Shaping a nanobody against a Paenibacillus FeS cluster biogenesis protein

The binder covers a patch of loops and neighboring strands on the target, an FeS cluster biogenesis domain-containing protein from Paenibacillus. This surface presents a phenylalanine among prolines and histidines, with charged side chains nearby. All structures and binding outcomes here are computed predictions, and none has been tested experimentally.

Target sequence: MRVEFDSMAKERLEKALNGQPGYFKLITENEGCATGGIFNILLLSEAGATDKPLDSEAFSFLVDAQQEIYFEQTLRLKGHPTFPSFRLSSDSMLYSDHVIIKDRRENLNKAV

Starting nanobody (VHH): QVQLQESGGGLVQAGGSLRLSCAASGRTSDIAIIGWFRQAPGKEREFVAAIIWRGGSTYDADSVKGRFAISRDNAKNTVYLQMNSLKPEDTAVYYCAAMLKPKSPNSDEVEVYWGQGTQVTVSS

A model of the two together, with the target as the first chain:
Amino acid sequence: MRVEFDSMAKERLEKALNGQPGYFKLITENEGCATGGIFNILLLSEAGATDKPLDSEAFSFLVDAQQEIYFEQTLRLKGHPTFPSFRLSSDSMLYSDHVIIKDRRENLNKAV
Amino acid sequence: QVQLQESGGGLVQAGGSLRLSCAASGRTSDIAIIGWFRQAPGKEREFVAAIIWRGGSTYDADSVKGRFAISRDNAKNTVYLQMNSLKPEDTAVYYCAAMLKPKSPNSDEVEVYWGQGTQVTVSS
Repeated sequence: MRVEFDSMAKERLEKALNGQPGYFKLITENEGCATGGIFNILLLSEAGATDKPLDSEAFSFLVDAQQEIYFEQTLRLKGHPTFPSFRLSSDSMLYSDHVIIKDRRENLNKAV
Repeated sequence: QVQLQESGGGLVQAGGSLRLSCAASGRTSDIAIIGWFRQAPGKEREFVAAIIWRGGSTYDADSVKGRFAISRDNAKNTVYLQMNSLKPEDTAVYYCAAMLKPKSPNSDEVEVYWGQGTQVTVSS
């Protein structure tokens, strides 16, 4: 499974890292949701035991092994020029047009 | 097309509260994200807060985290920005903006519509 991204997405991923190490985990939150899955990116200090790396040209991207089935082989992440969000798609479908990064690296980013 | 009408701006003392409203009309079924930006004199426009139209998830800028809250009316065509613990540096013109869904998964087109803005002035 692979993720590709445009220049705007690269810029936003770099800004989210803010000069600190991190793993971007692609997730879907289906439980308790009557309208289907919600797609987001967690920014983590470390990979979890069931996380699998995605093939990407830059950054450390992960997916949980049990969620891999929700995604096609090649994913595209595009940055939105106005709102701080991403569009996540494949060649055949749009997963979400409003993916956001949720930073969970509390101890690494606690400078102030 | 989407039309956005802001209201609720005004003059308030530091530490006070205001609630901004943004009424959306037109192609509202095509909205993906709606939210607020602000622009202070001599500064660039900055993101404040947004709500994802479907599902109602919210996110906000670090500068307003814990003080501002975005919400949506049950009528689903109006969003609110509740602004608490206001500071003089929150003084700005506040703009509502809406991003529409892309026409296809591979479309690079992004439609964004803006309101006219509402002035918020926080005095010390």

Residues are numbered sequentially along each chain, without an antibody scheme. At the start, the binder surrounds target F83 with framework residues F37 and F47 and with its three binding loops: I33 in CDR1, A50 in CDR2, and A97 and M99 in CDR3. Binder D108 forms a salt bridge with target K78. Each round edits the best design so far and is compared with it, and only edits described as kept carry forward.

1. Is the P105→Q + E109→D variant a poorer binder than the starting design? No, it is predicted to be equivalent. In CDR3, proline only grazes target R87 and L94, while glutamine hydrogen-bonds to the backbone of target S92 and rests against M93 and L94. Binder position 109 has no stable contact either way. Binder P102 loses target R87, which may offset the gains.

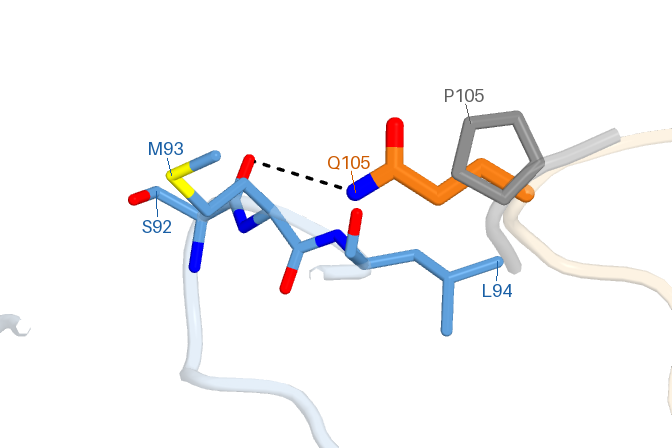
P105→Q beside target S92, M93 and L94, with the old side chain overlaid in gray, the new one in orange and the target in blue. These views use one predicted model apiece and draw its polar contacts as dashes; the description keeps to bonds found in a majority of the models.

2. How does M99→D + N106→D affect recognition of the target? Predicted recognition improves, and both CDR3 edits are kept. Binder D99 retains methionine's contacts with target H80 and F83 and adds hydrogen bonds to H80 and H98. Binder position 106 gives up a faint contact with target K78. A carboxylate suits histidine hydrogen-bond donors, a plausible source of the gain, though the edits are not tested separately.

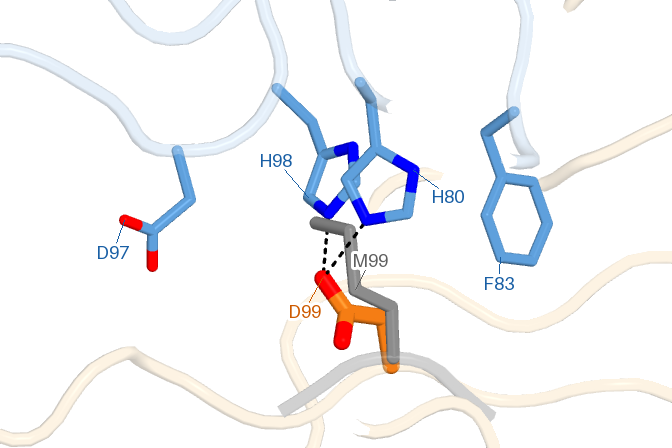
M99→D among target H80, F83, D97 and H98.

3. Is I33→F + V112→T likely to reinforce the interaction? No, it is predicted to undermine it severely. Binder F33 adds target H80 to isoleucine's contacts with F83 and H98, but binder D99 loses its hydrogen bond to target H98. In CDR3, threonine only brushes target T82, where valine sat snugly. Crowding and looser packing may both contribute.

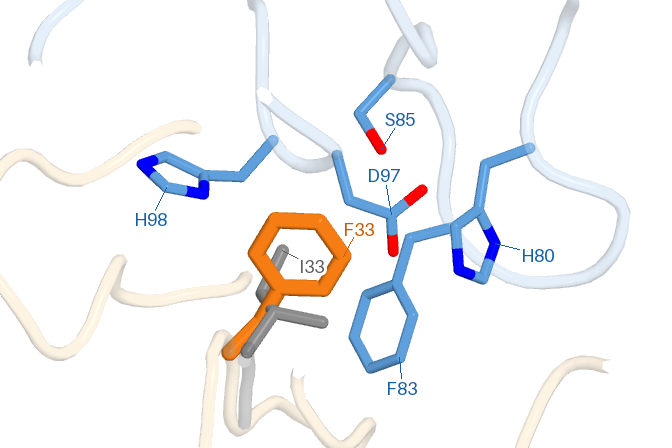
I33→F near target H80, F83 and H98.

4. What's the binding verdict on V110→L? No real change is predicted. This CDR3 valine touches target H80 and P81, and leucine holds only P81. Either aliphatic side chain seems adequate against the proline ring.

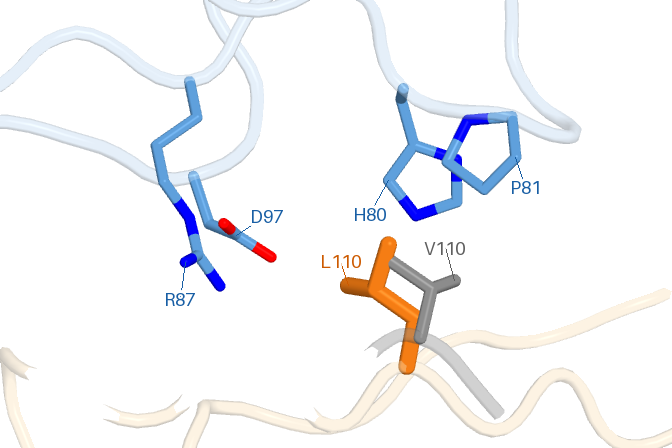
V110→L beside target H80, P81 and R87.

5. Which way does binding move with I33→A? Upward: predicted binding improves, and the edit is kept. Alanine lets go of target F83 but still touches H98. Elsewhere, binder Y59 gains a hydrogen bond to target H98, and the backbone of binder E109 gains one to target R87. Trimming this CDR1 side chain may let the surrounding interface settle more closely.

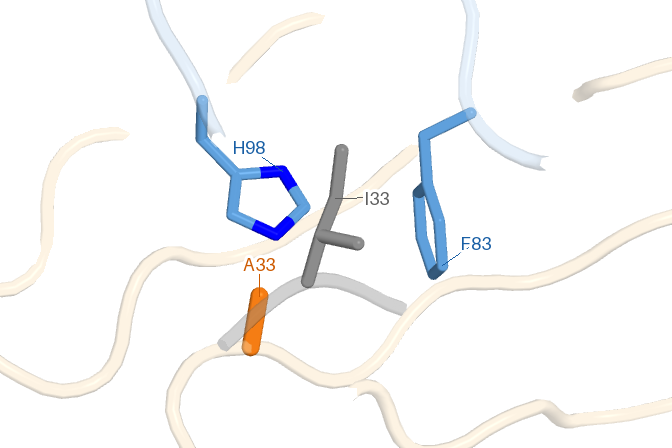
I33→A next to target F83 and H98.

6. Does D99→E represent an improvement in binding? No, the prediction is a regression. Glutamate still hydrogen-bonds to target H80 and H98, but it trades contact with target F83 for contact with D97. Both acids lie near that negative residue, and the extra methylene may press the like charges together less comfortably.

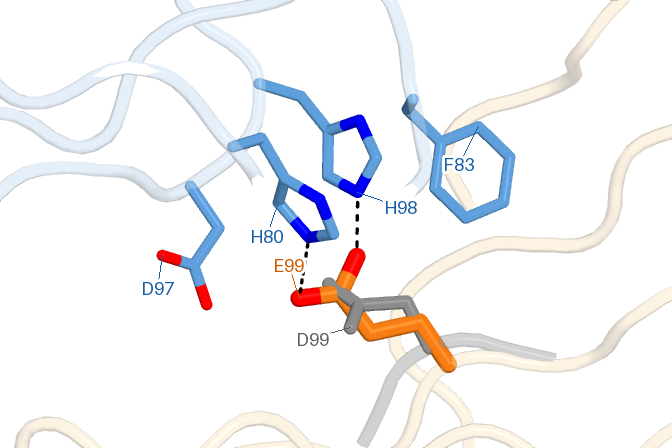
D99→E among target H80, F83, D97 and H98.

7. Is the Y59→R + D106→H variant a poorer binder than the best design so far? Yes, it is predicted to be poorer. In CDR2, tyrosine lies against target P84 and I100 and hydrogen-bonds to H98. Arginine keeps target I100 and bonds to the H98 backbone, but loses P84. Binder position 106 only skims the target either way, so the missing ring is a plausible cause.

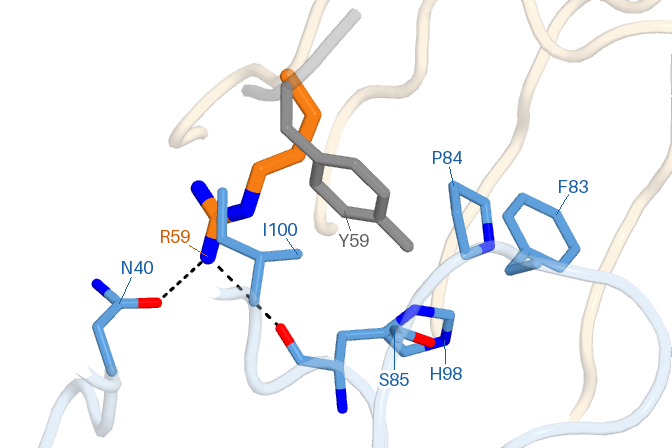
Y59→R near target P84, H98 and I100.

8. Is V112→F likely to reinforce the interaction? No, it is expected to weaken it. Both CDR3 side chains sit against target T82, and binder D106 even gains a salt bridge with target R76. The contacts do not explain the decline.

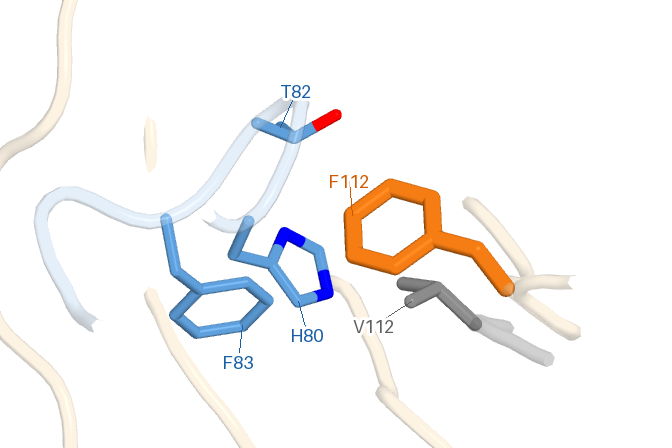
V112→F beside target H80, T82 and F83.

9. What's the verdict on A33→M + P105→A? Unfavorable: predicted binding is much weaker. Methionine reaches target F83, while binder Y59 and D99 both lose their hydrogen bonds to target H98. Binder A105 retains target M93 and L94 but drops S92. Renewed bulk in CDR1 may disturb the bonds around the histidine, although the proline's removal could also matter.

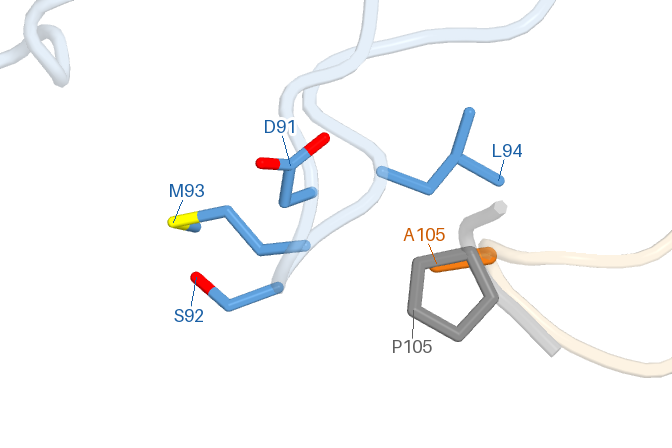
P105→A beside target S92, M93 and L94.

10. In which direction does D99→Q + D108→W shift binding? Sharply downward, by prediction. Binder Q99 touches target H80 and F83 but makes neither of aspartate's histidine hydrogen bonds. Binder W108 lies against target K78 and R87, at the cost of the K78 salt bridge. The new packing apparently cannot replace the polar interactions of these CDR3 acids.

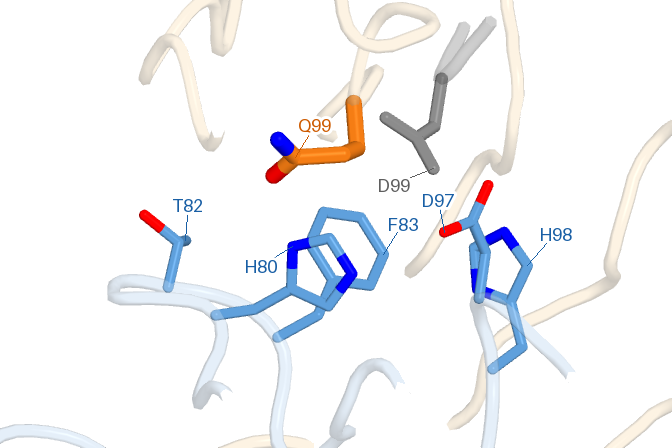
D99→Q among target H80, F83 and H98.

11. What does Y59→Q + P102→K do to recognition? It looks essentially the same in the model. Glutamine preserves contact with target P84 and I100, and hydrogen-bonds to the P84 backbone instead of H98. In CDR3, K102 keeps proline's contacts with target R87 and L94 and adds a bond from its backbone to target D97. Binder E109 loses its bond to target R87, so gains and losses may cancel.

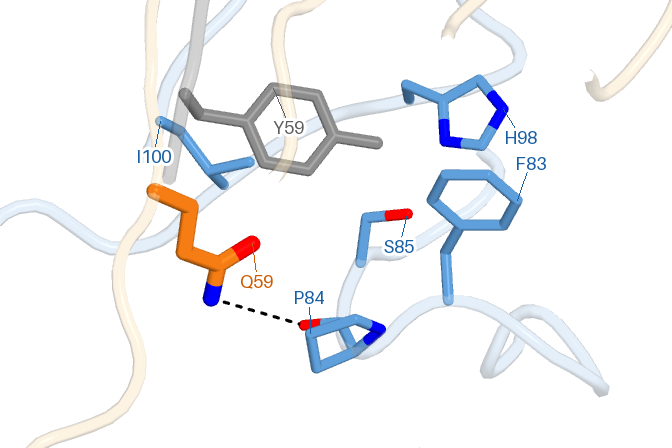
Y59→Q near target P84, H98 and I100.

12. Does Y59→E + D106→N improve binding? No, computed binding regresses. Glutamate holds target I100 but loses tyrosine's contact with P84 and its hydrogen bond to H98. Binder N106 turns a glancing contact into a hydrogen bond with the backbone of target D91, which seems insufficient to compensate.

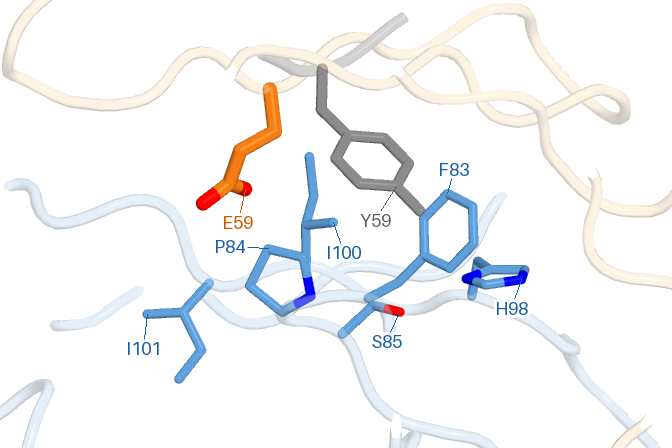
Y59→E near target P84, H98 and I100.

13. Is the A33→Q + Y59→K variant a poorer binder than the best design so far? Yes, it is modeled as poorer. Binder Q33 leaves target H98 to touch F83 and hydrogen-bond to S85. Binder K59 exchanges tyrosine's contacts for a bond to the backbone of target I101. Binder D99 also stops packing against target H98, suggesting that a looser hold on this histidine is costly.

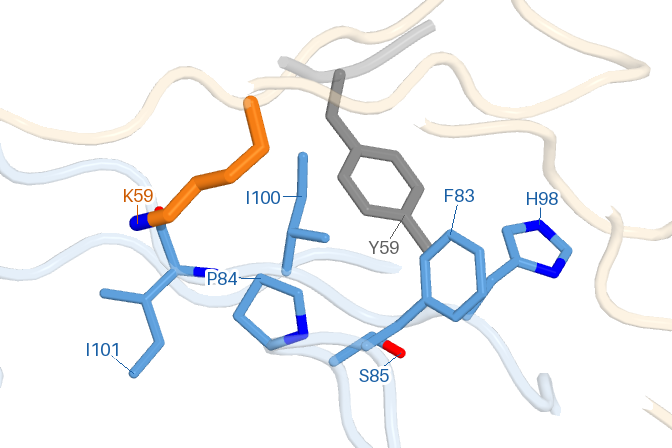
Y59→K near target P84, H98, I100 and I101.

14. Is G35→M likely to reinforce the interaction? No, the prediction is far worse. This CDR1 glycine lies just within reach of target F83, and with methionine the binder cannot be placed reliably on the target. There are no trustworthy new contacts to read, but glycine may leave room that the target's ring needs.

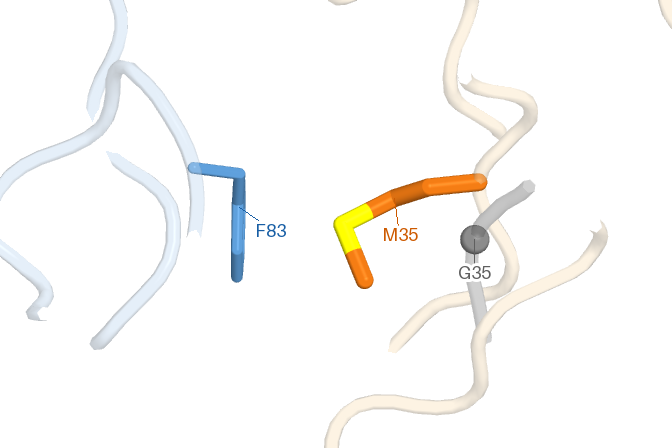
G35→M beside target F83.

15. What's the binding verdict on I34→F + G35→R? Unfavorable: far weaker binding is predicted. Both original CDR1 residues lightly touch target F83, and the edited binder again has no dependable modeled position. This fits a need for space at binder position 35, although the added phenylalanine may share the blame.

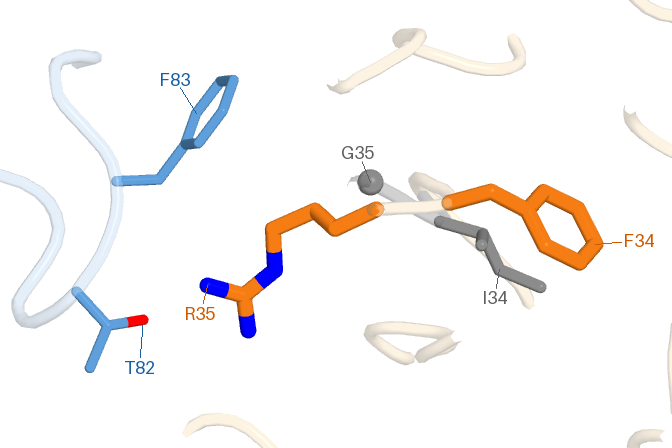
I34→F + G35→R beside target F83.

16. How does R54→I + P105→S affect recognition? Predicted recognition is essentially unchanged. In CDR2, arginine hydrogen-bonds to the backbone of target G36, whereas isoleucine merely skims that loop. Binder S105 keeps target M93 and L94 and bonds to the S92 backbone. The edits may balance, or both may matter little.

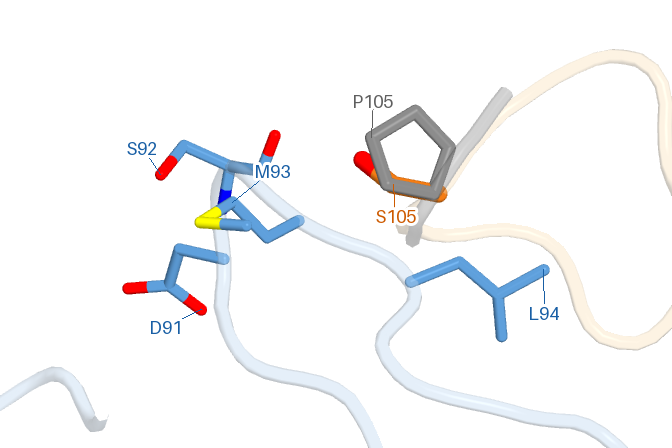
P105→S beside target S92, M93 and L94.

17. Which way does binding move with S57→Y + V110→I? Neither way, according to the prediction. In CDR2, tyrosine rests on target I38, which serine hardly reaches. Binder I110 adds target H80 to valine's contact with P81. Extra hydrophobic contact brings no evident benefit here.

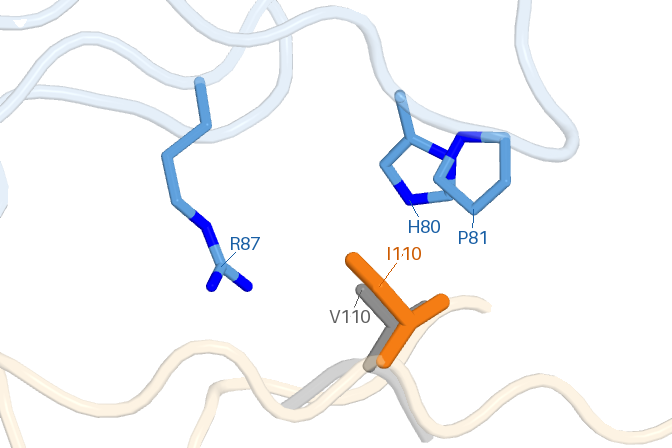
V110→I beside target H80, P81 and R87.

18. Does G55→Y + K101→P represent an improvement in binding? Yes, a predicted improvement, and both edits are kept. Neither original residue has a lasting target contact. In CDR2, Y55 now lies against target G37 and I38, while P101 in CDR3 grazes target L94 and D97. The aromatic ring may cover more surface and the proline may stiffen its loop, but their contributions cannot be separated.

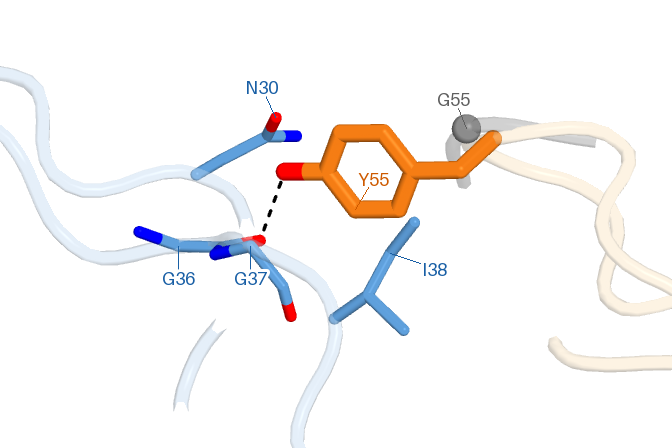
G55→Y near target N30, G36, G37 and I38.

19. Is the Y59→K + D108→E variant a poorer binder than the best design so far? Yes, it is predicted to be much poorer. Lysine keeps target I100 and bonds to the I101 backbone, but abandons P84 and H98. Binder E108 loses the salt bridge to target K78 despite retaining its charge, which suggests that side-chain length matters too. Either loss could contribute.

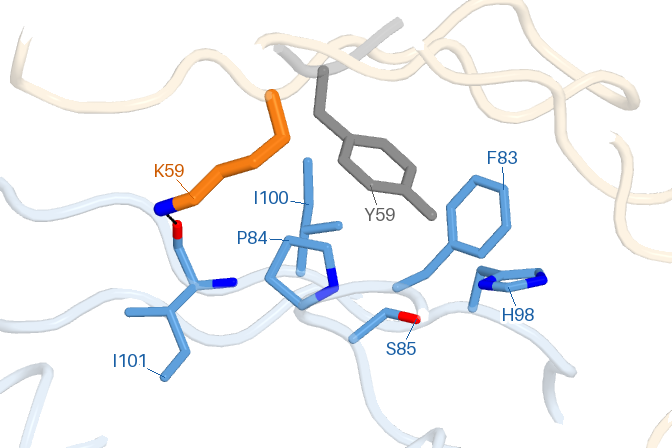
Y59→K near target P84, H98, I100 and I101.

The best design overall comes from round 18 and carries I33→A + G55→Y + M99→D + K101→P + N106→D. It is predicted to bind far better than the start, and its interface is modeled with confidence.

Final sequence: QVQLQESGGGLVQAGGSLRLSCAASGRTSDIAAIGWFRQAPGKEREFVAAIIWRYGSTYDADSVKGRFAISRDNAKNTVYLQMNSLKPEDTAVYYCAADLPPKSPDSDEVEVYWGQGTQVTVSS

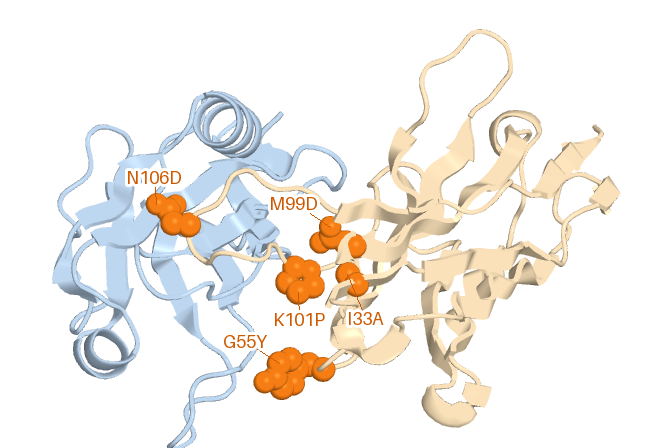
The final complex, with the target in pale blue, the binder in pale orange and side chains that differ from the start as orange spheres.

The predictions favor a binder that encloses target F83 without crowding it. Binder F37, F47 and A50 pack around the ring, though none is varied. Alanine is favored at binder position 33 and glycine at 35. Beside them, a short acid at binder position 99 bridges target H80 and H98, and tyrosine at 59 spans target P84, H98 and I100. Glutamine, which also keeps target P84, is tolerated there in a paired edit.

Farther out, the favored design sets binder D106 and D108 against the positive patch of target R76 and K78, and small, hydrophobic binder V112 against target T82. Binder Y55, on target G37 and I38, is favored together with binder P101. Binder position 110 accepts valine, leucine or isoleucine. The predictions argue against bulk at binder positions 33, 35 and 112 and against lengthening D99. Less directly, since the evidence comes from paired edits, they also discourage removing the charge at binder position 99, placing a charge at 59 or replacing D108.